# Designing a nanobody against a type-2 ice-structuring protein-like target

The target is the type-2 ice-structuring protein-like protein of Saccostrea cucullata.

Target sequence: IIFSVTELSSWKVFGKSQYLHIKKEIKWLDAQIECQNLGAKLAEIETLEENIFLKNITRKSNNGNTIIGGTDAFSQNRWRWSTTFKPITFSDWAPNKPDASGGDECLCLTADYDMAWDDWDCDSNQASFMCERIIV

Starting nanobody, numbered sequentially along the chain: QVQLQESGGGLVQPGGSLRLSCAASGDILSTYNLGWYRQSPGKQRELVATISSDGTALHVYSVKGRFTISRENAKNAWYLQMNSLKPEDTGVYYCHAVRLGVPSSWGQGTQVTVSS

Predicted starting complex, target first:
Amino acid sequence: IIFSVTELSSWKVFGKSQYLHIKKEIKWLDAQIECQNLGAKLAEIETLEENIFLKNITRKSNNGNTIIGGTDAFSQNRWRWSTTFKPITFSDWAPNKPDASGGDECLCLTADYDMAWDDWDCDSNQASFMCERIIV
Amino acid sequence: QVQLQESGGGLVQPGGSLRLSCAASGDILSTYNLGWYRQSPGKQRELVATISSDGTALHVYSVKGRFTISRENAKNAWYLQMNSLKPEDTGVYYCHAVRLGVPSSWGQGTQVTVSS
């Protein structure tokens, strides 16, 4: 994998995790696979403090739509984090979201609502993405 | 790194069954999340099912009730039991192993063809 100089960034520390915003715009499943190839996962947001931290990373990067690791693809309208398999309990949904439109839906931080959460079609939408790894 | 080898693919009539196996070497699977993906010609790879290191299994809607993922840590292997197969299940099936801190690993793929 080759990154341009303008796409390279360093991992940012919060708590026991490090986060990397990758500006390359790709589909949700491809983003998950790219994080996994780095030994990481798409970011999983469990707390308000973590959410605020990740919004700040995106603002300092490209301030663009940003894929994170939630999906309801396994049980319609029941959102889970895709790597830990935990039900999503903390949330920051944009107004009227999720809007439960059937099919496979995936999470994105949306620039339209100051990085609040939006449910996107996993198979069609492309965005930058946030990888998370554990500090060892 | 773990090395992965799929087996169990083949040609089957609609309504039939197949059992895919993924065998691992080079590392022990007990701490990995394990998955099955598939790819039809001209389409992108899609997730089918995944099973966590603690044994929690998740299946996508299109296969729920027909496919079952399972793991057998003692044999360093995991499986996809595929029942009530449909033509739309045709594709190359890949096994995938993930552990945080290690780059993920893929198998080479096994063909499943469902046709009359």
């Amino acid at each position: 994998i080759i990154f341009s100089v303008t796409e390279l960034s360093s991992w940012k520390v919060f708590g026991k995790s490090q986060y990397l915003h990758i500006k390359k715009e790709i589909k949700w499943l491809d983003a998950q696979i790219e994080c996994q190839n780095l030994g990481a996962k798409l970011a999983e947001i469990e707390t308000l403090e973590e959410n605020i931290f990740l919004k700040n990373i995106t603002r300092k990067s490209n301030n663009g739509n940003t894929i994170i690791g939630g999906t309801d693809a396994f049980s319609q309208n029941r959102w889970r984090w895709s790597t830990t398999f935990k039900p999503i309990t903390f949330s920051d949904w944009a107004p009227n979201k999720p809007d439960a439109s059937g099919g496979d839906e995936c999470l994105c931080l949306t620039a339209d609502y100051d990085m609040a959460w939006d449910d996107w079609d996993c198979d069609s939408n492309q965005a930058s993405f946030m990888c998370e790894r554990i500090i060892v | 790194q773990v090395q992965l080898q799929e087996s169990g693919g083949g040609l089957v009539q609609p309504g039939g069954s197949l059992r895919l196996s993924c065998a691992a070497s080079g590392d022990i699977l007990s701490t990995y999340n394990l998955g099955w993906y598939r790819q039809s010609p001209g389409k992108q790879r899609e997730l089918v099912a995944t099973i966590s290191s603690d044994g929690t299994a998740l299946h996508v809607y299109s296969v729920k009730g027909r496919f079952t993922i399972s793991r057998e840590n003692a044999k360093n292997a995991w499986y996809l039991q595929m029942n009530s197969l449909k033509p739309e299940d045709t594709g190359v099936y890949y096994c995938h192993a993930v552990r945080l801190g290690v780059p993920s690993s893929w198998g080479q793929g096994t063909q499943v063809t469902v046709s009359s």

Every structure and binding outcome here is a prediction, with no experimental measurement behind it.

## CDR2, CDR3 and their target partners

The binder's L58, in CDR2, rests against target F74, R80 and F85. What does the swap L58I do?

Prediction: The mutant ranks far lower than the starting design, and no reliable binding mode emerges. Isoleucine branches closer to the backbone than leucine, which may spoil the fit against the aromatic rings.

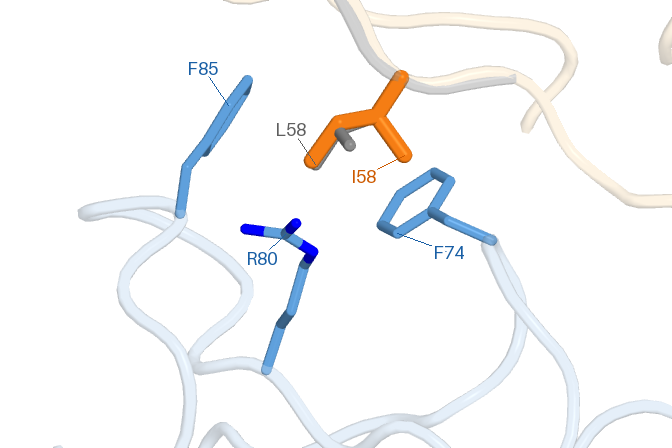
L58I laid onto the earlier design's pose, with the old side chain gray, the new one orange, and target F74, R80 and F85 blue. Here and below, any dashes link polar atoms that lie close in one sampled model; the text follows the consensus of the predictions, so the two can differ.

In CDR3, the binder's V98 lies against target Q36. How does V98I fare?

Prediction: It ranks far lower, leaving the starting design as the current lead. Its placement is uncertain, so contacts cannot explain why one extra carbon costs so much.

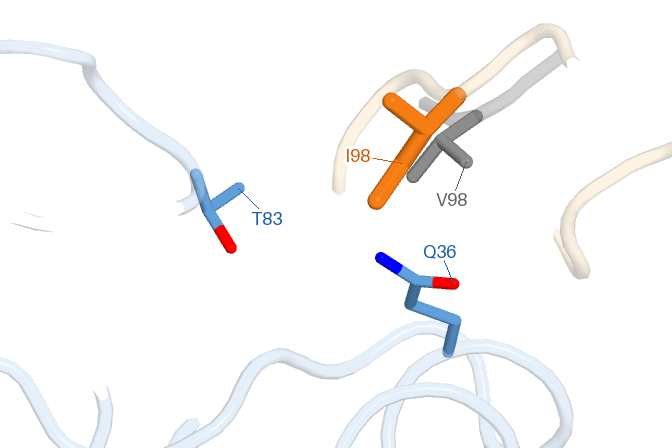
V98I beside target Q36 and T83.

Near V98 and its target partner Q36, the binder's L100 touches target A40 and K41. What happens with V98F and L100E together?

Prediction: This mutant is predicted to bind better and becomes the current lead, carrying both swaps forward. F98 spreads across target Q36, G39, A40 and T83. E100 forms a salt bridge with target K41, touches R133 and I134, and hydrogen-bonds to the I134 backbone. The binder's H96 also gains a hydrogen bond to target Q36. The ring's broader coverage and the pairing of opposite charges may both help, but their contributions cannot be separated here.

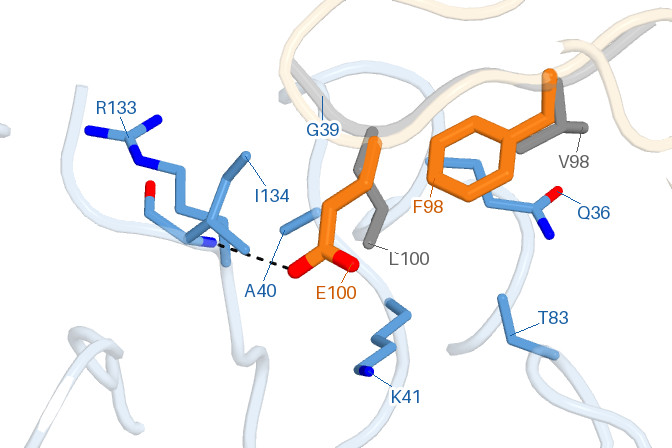
V98F and L100E among target Q36, G39, A40, K41, T83, R133 and I134.

The binder's S104 pairs backbone to backbone with target Q36 and hydrogen-bonds to N37. What if S104N is combined with F98D, replacing the ring that also touches Q36?

Prediction: The pair ranks far lower, with no dependable pose. Putting a charge where the ring sat may be costly, though the larger asparagine could also interfere.

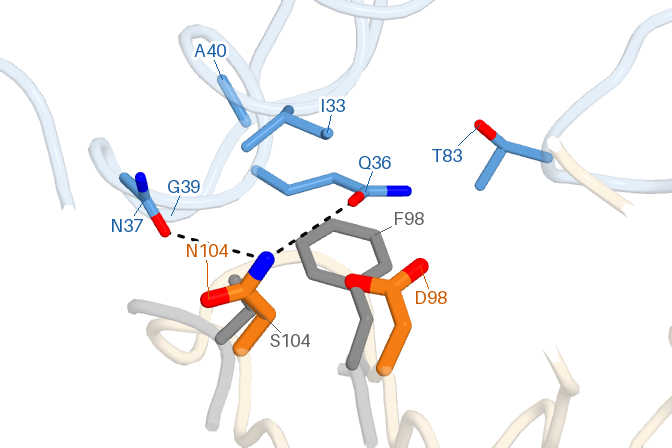
F98D and S104N near target Q36, N37, G39, A40 and T83.

The binder's S52 touches target F85, while its G101 shares a backbone hydrogen bond with target G39. How do S52L and G101S compare with the current lead?

Prediction: They rank far lower. Both contacts survive, but the binder's L58 loses touch with target R80. Leucine may displace CDR2, or serine may strain a turn suited to glycine; the contacts hardly account for so large a drop.

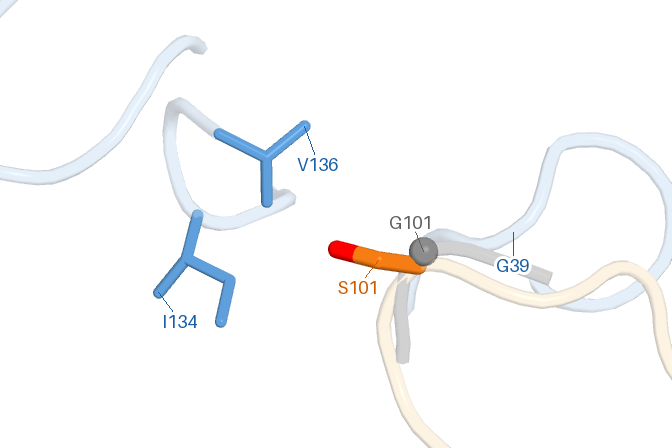
G101S beside target G39, I134 and V136.

The binder's F98 covers target Q36, G39, A40 and T83. What does F98I do alone?

Prediction: It is predicted to bind far worse and cannot be placed reliably. Hydrophobicity alone seems insufficient here, and a flat ring probably fits this surface better than isoleucine's branched chain.

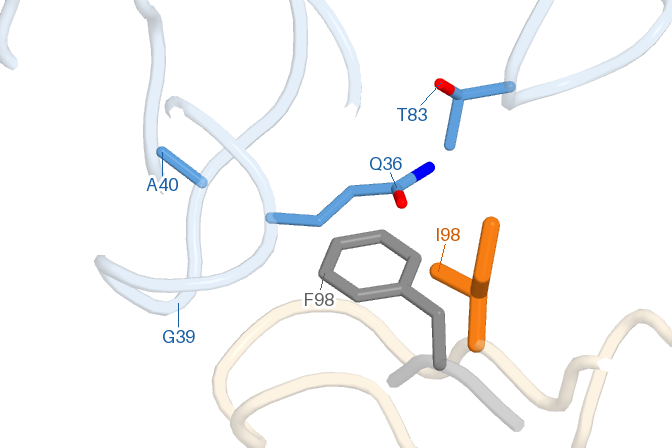
F98I against target Q36, G39, A40 and T83.

## Polar contacts at target T83 and Q36

In CDR1, the binder's N33 hydrogen-bonds to the backbone of target T83. What follows from N33Q, which sets the same amide one carbon farther out?

Prediction: The mutant ranks lower. Q33 leans on target F85 and the hydrogen bond disappears, suggesting that asparagine's shorter reach positions the amide for that bond.

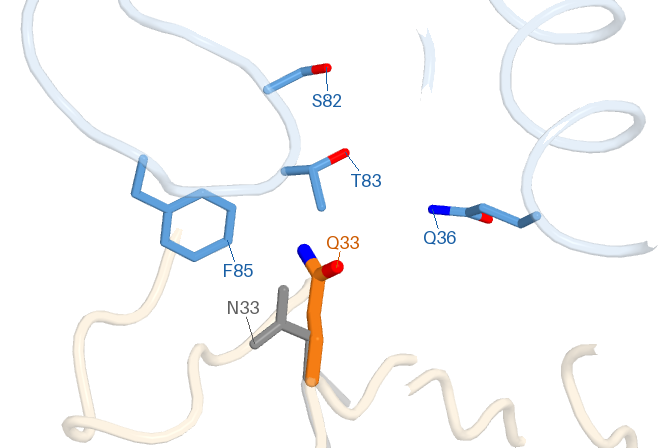
N33Q near target Q36, S82, T83 and F85.

The binder's H96 hydrogen-bonds to target Q36. Where does H96L rank?

Prediction: Lower than the current lead. Leucine only grazes Q36, and its side chain cannot form a hydrogen bond, which likely explains the loss.

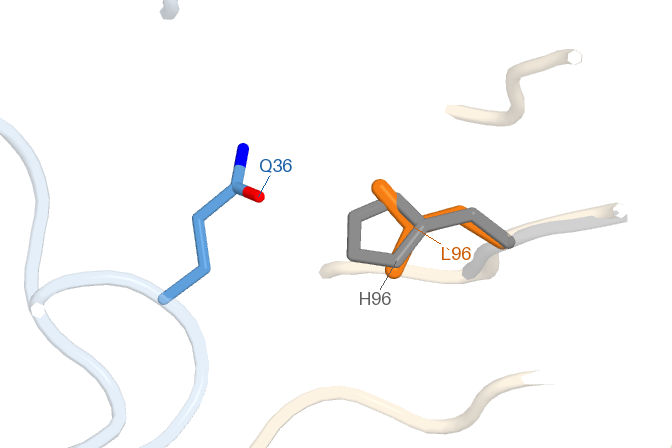
H96L beside target Q36.

## The F85 patch and the Q36 helix of the target

The binder's L58 sits on target F74, R80 and F85, whereas its V102 only skims target Q36 and G39. What comes of L58W with V102S?

Prediction: The mutant is predicted to bind worse. W58 keeps the same partners and S102 stays peripheral, but the binder's T56 loses contact with target F85. The bulky indole may nudge CDR2 aside, although V102S could contribute.

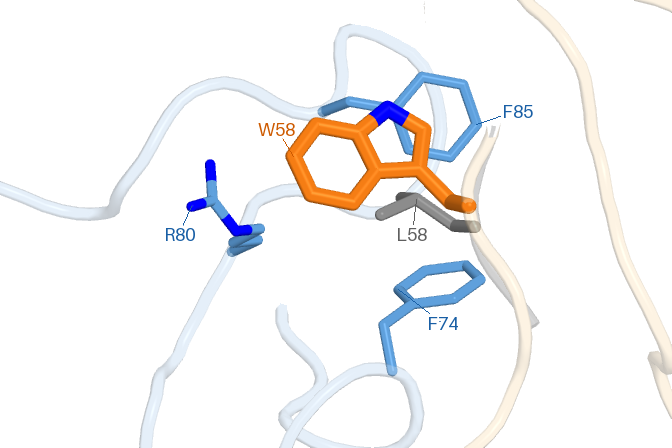
L58W against target F74, R80 and F85.

The binder's F98 spans target Q36, G39, A40 and T83, and its S104 holds target Q36 and N37. What about leucine at both positions, F98L and S104L?

Prediction: This pair ranks far lower and yields no convincing complex. Loss of the ring, loss of the small hydroxyl side chain, or both may be responsible.

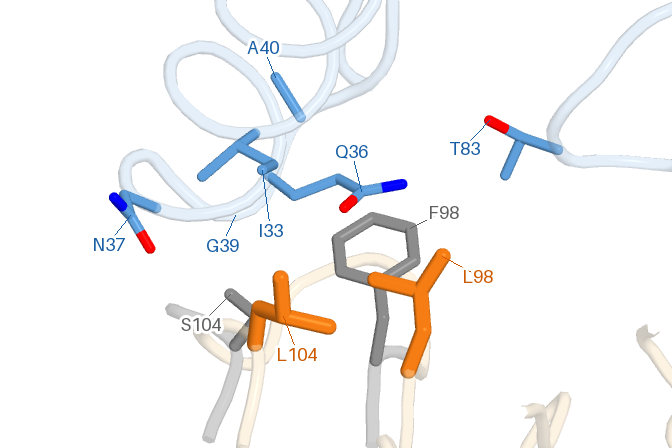
F98L and S104L near target I33, Q36, N37, G39, A40 and T83.

Back in CDR2, the binder's T50 touches target F85. How does T50Q fare?

Prediction: It ranks higher and becomes the current lead, adding Q50 to F98 and E100. Glutamine still rests on target F85. Its longer side chain may lie more comfortably against the ring, but no new partner explains the gain.

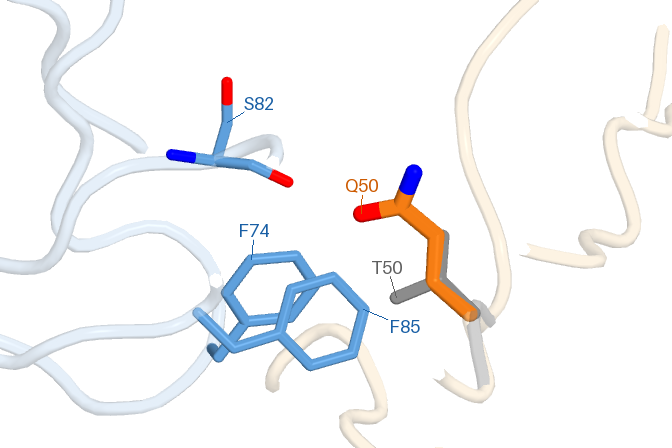
T50Q beside target F74, S82 and F85.

The binder's S52 also meets target F85, while its F98 covers target Q36, G39, A40 and T83. What do S52L and F98M do together?

Prediction: They rank far lower, with the binding mode unresolved. Flexible methionine may be a poor substitute for the ring, but S52L also appears in an earlier low-ranking pair, so either could be at fault.

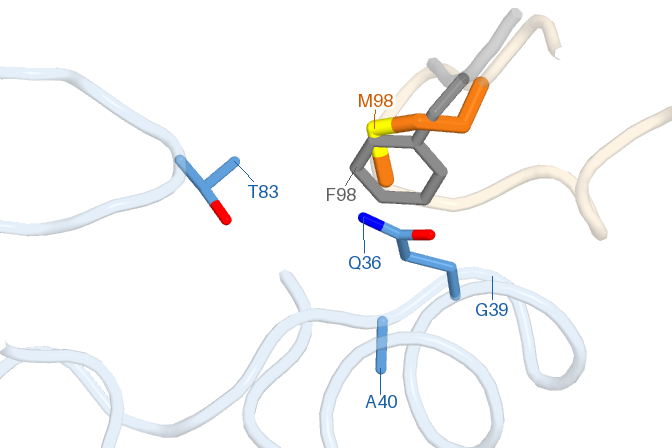
F98M against target Q36, G39, A40 and T83.

## CDR3 along target Q36 to K41

The binder's S104 lies against target Q36 and hydrogen-bonds to both its backbone and N37. What is the effect of S104D alone?

Prediction: The mutant is predicted to bind far worse, and its position on the target is uncertain. This swap isolates position 104, where added bulk, negative charge or both seem poorly tolerated beside the helix.

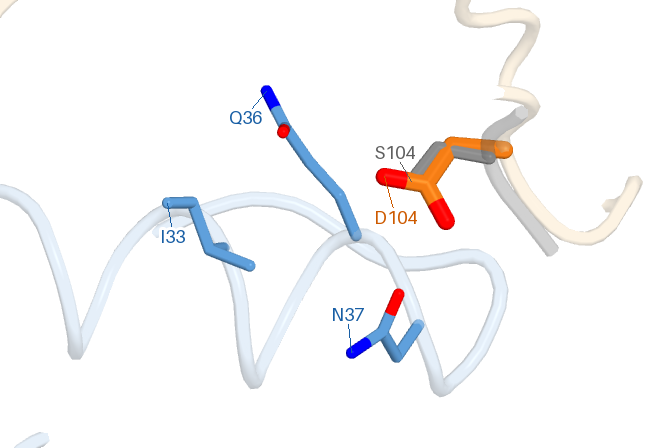
S104D beside target I33, Q36 and N37.

With Q50 in place, the binder's F98 still contacts target Q36, G39, A40 and T83. How does F98I behave in this background?

Prediction: Again it ranks far lower and lacks a trustworthy pose. The preference for phenylalanine over isoleucine holds with either residue at position 50, consistent with a local need for the ring's shape.

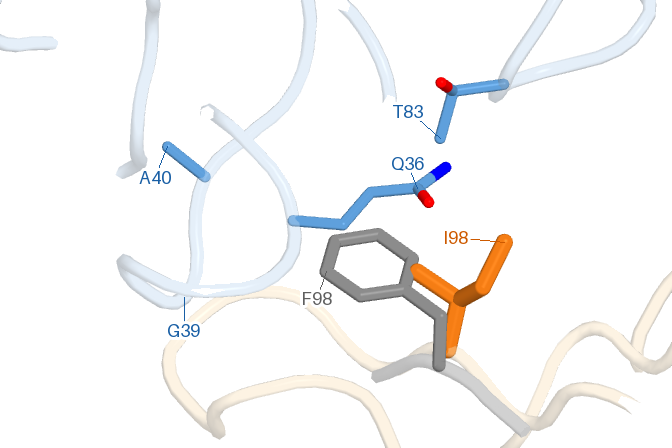
F98I among target Q36, G39, A40 and T83.

The binder's H59 only brushes target A73 and F74. What if H59Y accompanies F98E, which puts a carboxylate in place of the ring over target Q36, G39, A40 and T83?

Prediction: The mutant ranks far lower, with no credible arrangement of the complex. F98E is the likelier cause, given the other swaps at 98, though H59Y is not tested alone.

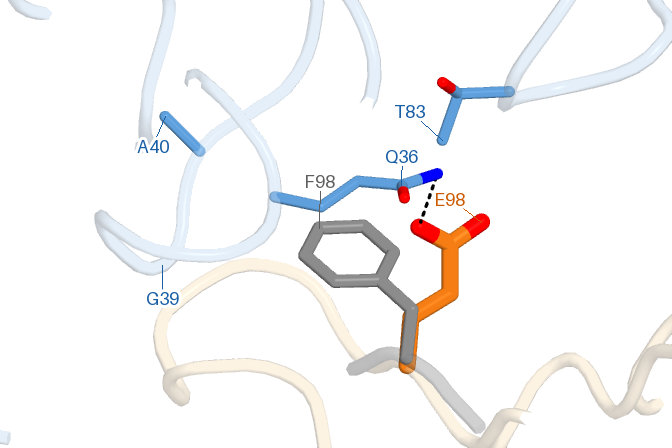
F98E near target Q36, G39, A40 and T83.

The binder's E100 engages target K41 and the I134 backbone, and its S104 bonds to target Q36 and N37. How do the conservative swaps E100D and S104T rank?

Prediction: Far lower than the current lead. D100 touches target I134 but loses the salt bridge and hydrogen bond. T104 keeps the backbone pairing with target Q36 but touches N37 without bonding, and the binder's F98 slips off target G39. Aspartate may be too short and threonine's methyl may shift the loop, but neither effect is isolated.

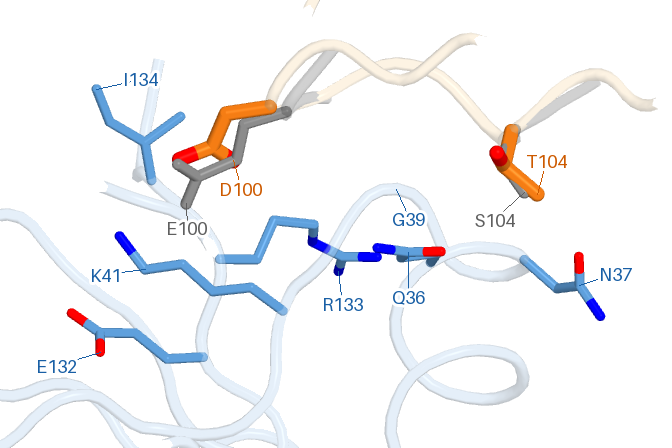
E100D and S104T near target Q36, N37, G39, K41 and I134.

## The whole interface

The best design carries T50Q, V98F and L100E. It ranks far higher than the starting nanobody, and its interface is predicted with moderate confidence.

Final sequence: QVQLQESGGGLVQPGGSLRLSCAASGDILSTYNLGWYRQSPGKQRELVAQISSDGTALHVYSVKGRFTISRENAKNAWYLQMNSLKPEDTGVYYCHAFREGVPSSWGQGTQVTVSS

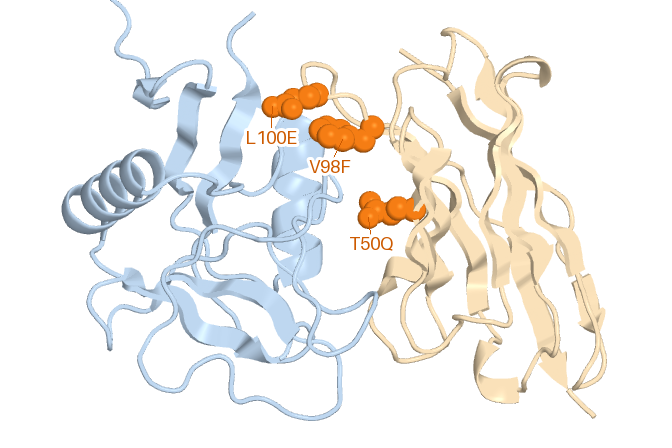
The final complex, with the target pale blue, the binder pale orange, and the side chains changed by T50Q, V98F and L100E as orange spheres.

What, then, does this target want? In the binder's CDR3, the predictions favor phenylalanine at 98 across target Q36, G39, A40 and T83, a hydrogen-bonding histidine at 96, and a small serine at 104 beside target N37. They also favor glutamate at 100, long enough to reach target K41, and glycine at 101, though both rest on paired swaps. Around target F74, T83 and F85, they favor a binder with leucine at 58, glutamine at 50 and the short amide of asparagine at 33.

The predictions argue against replacing the ring at 98 with aliphatic or acidic side chains, enlarging or charging 104, making 96 nonpolar, and putting isoleucine at 58. Less certainly, they disfavor tryptophan at 58, leucine at 52 and a shorter acid at 100.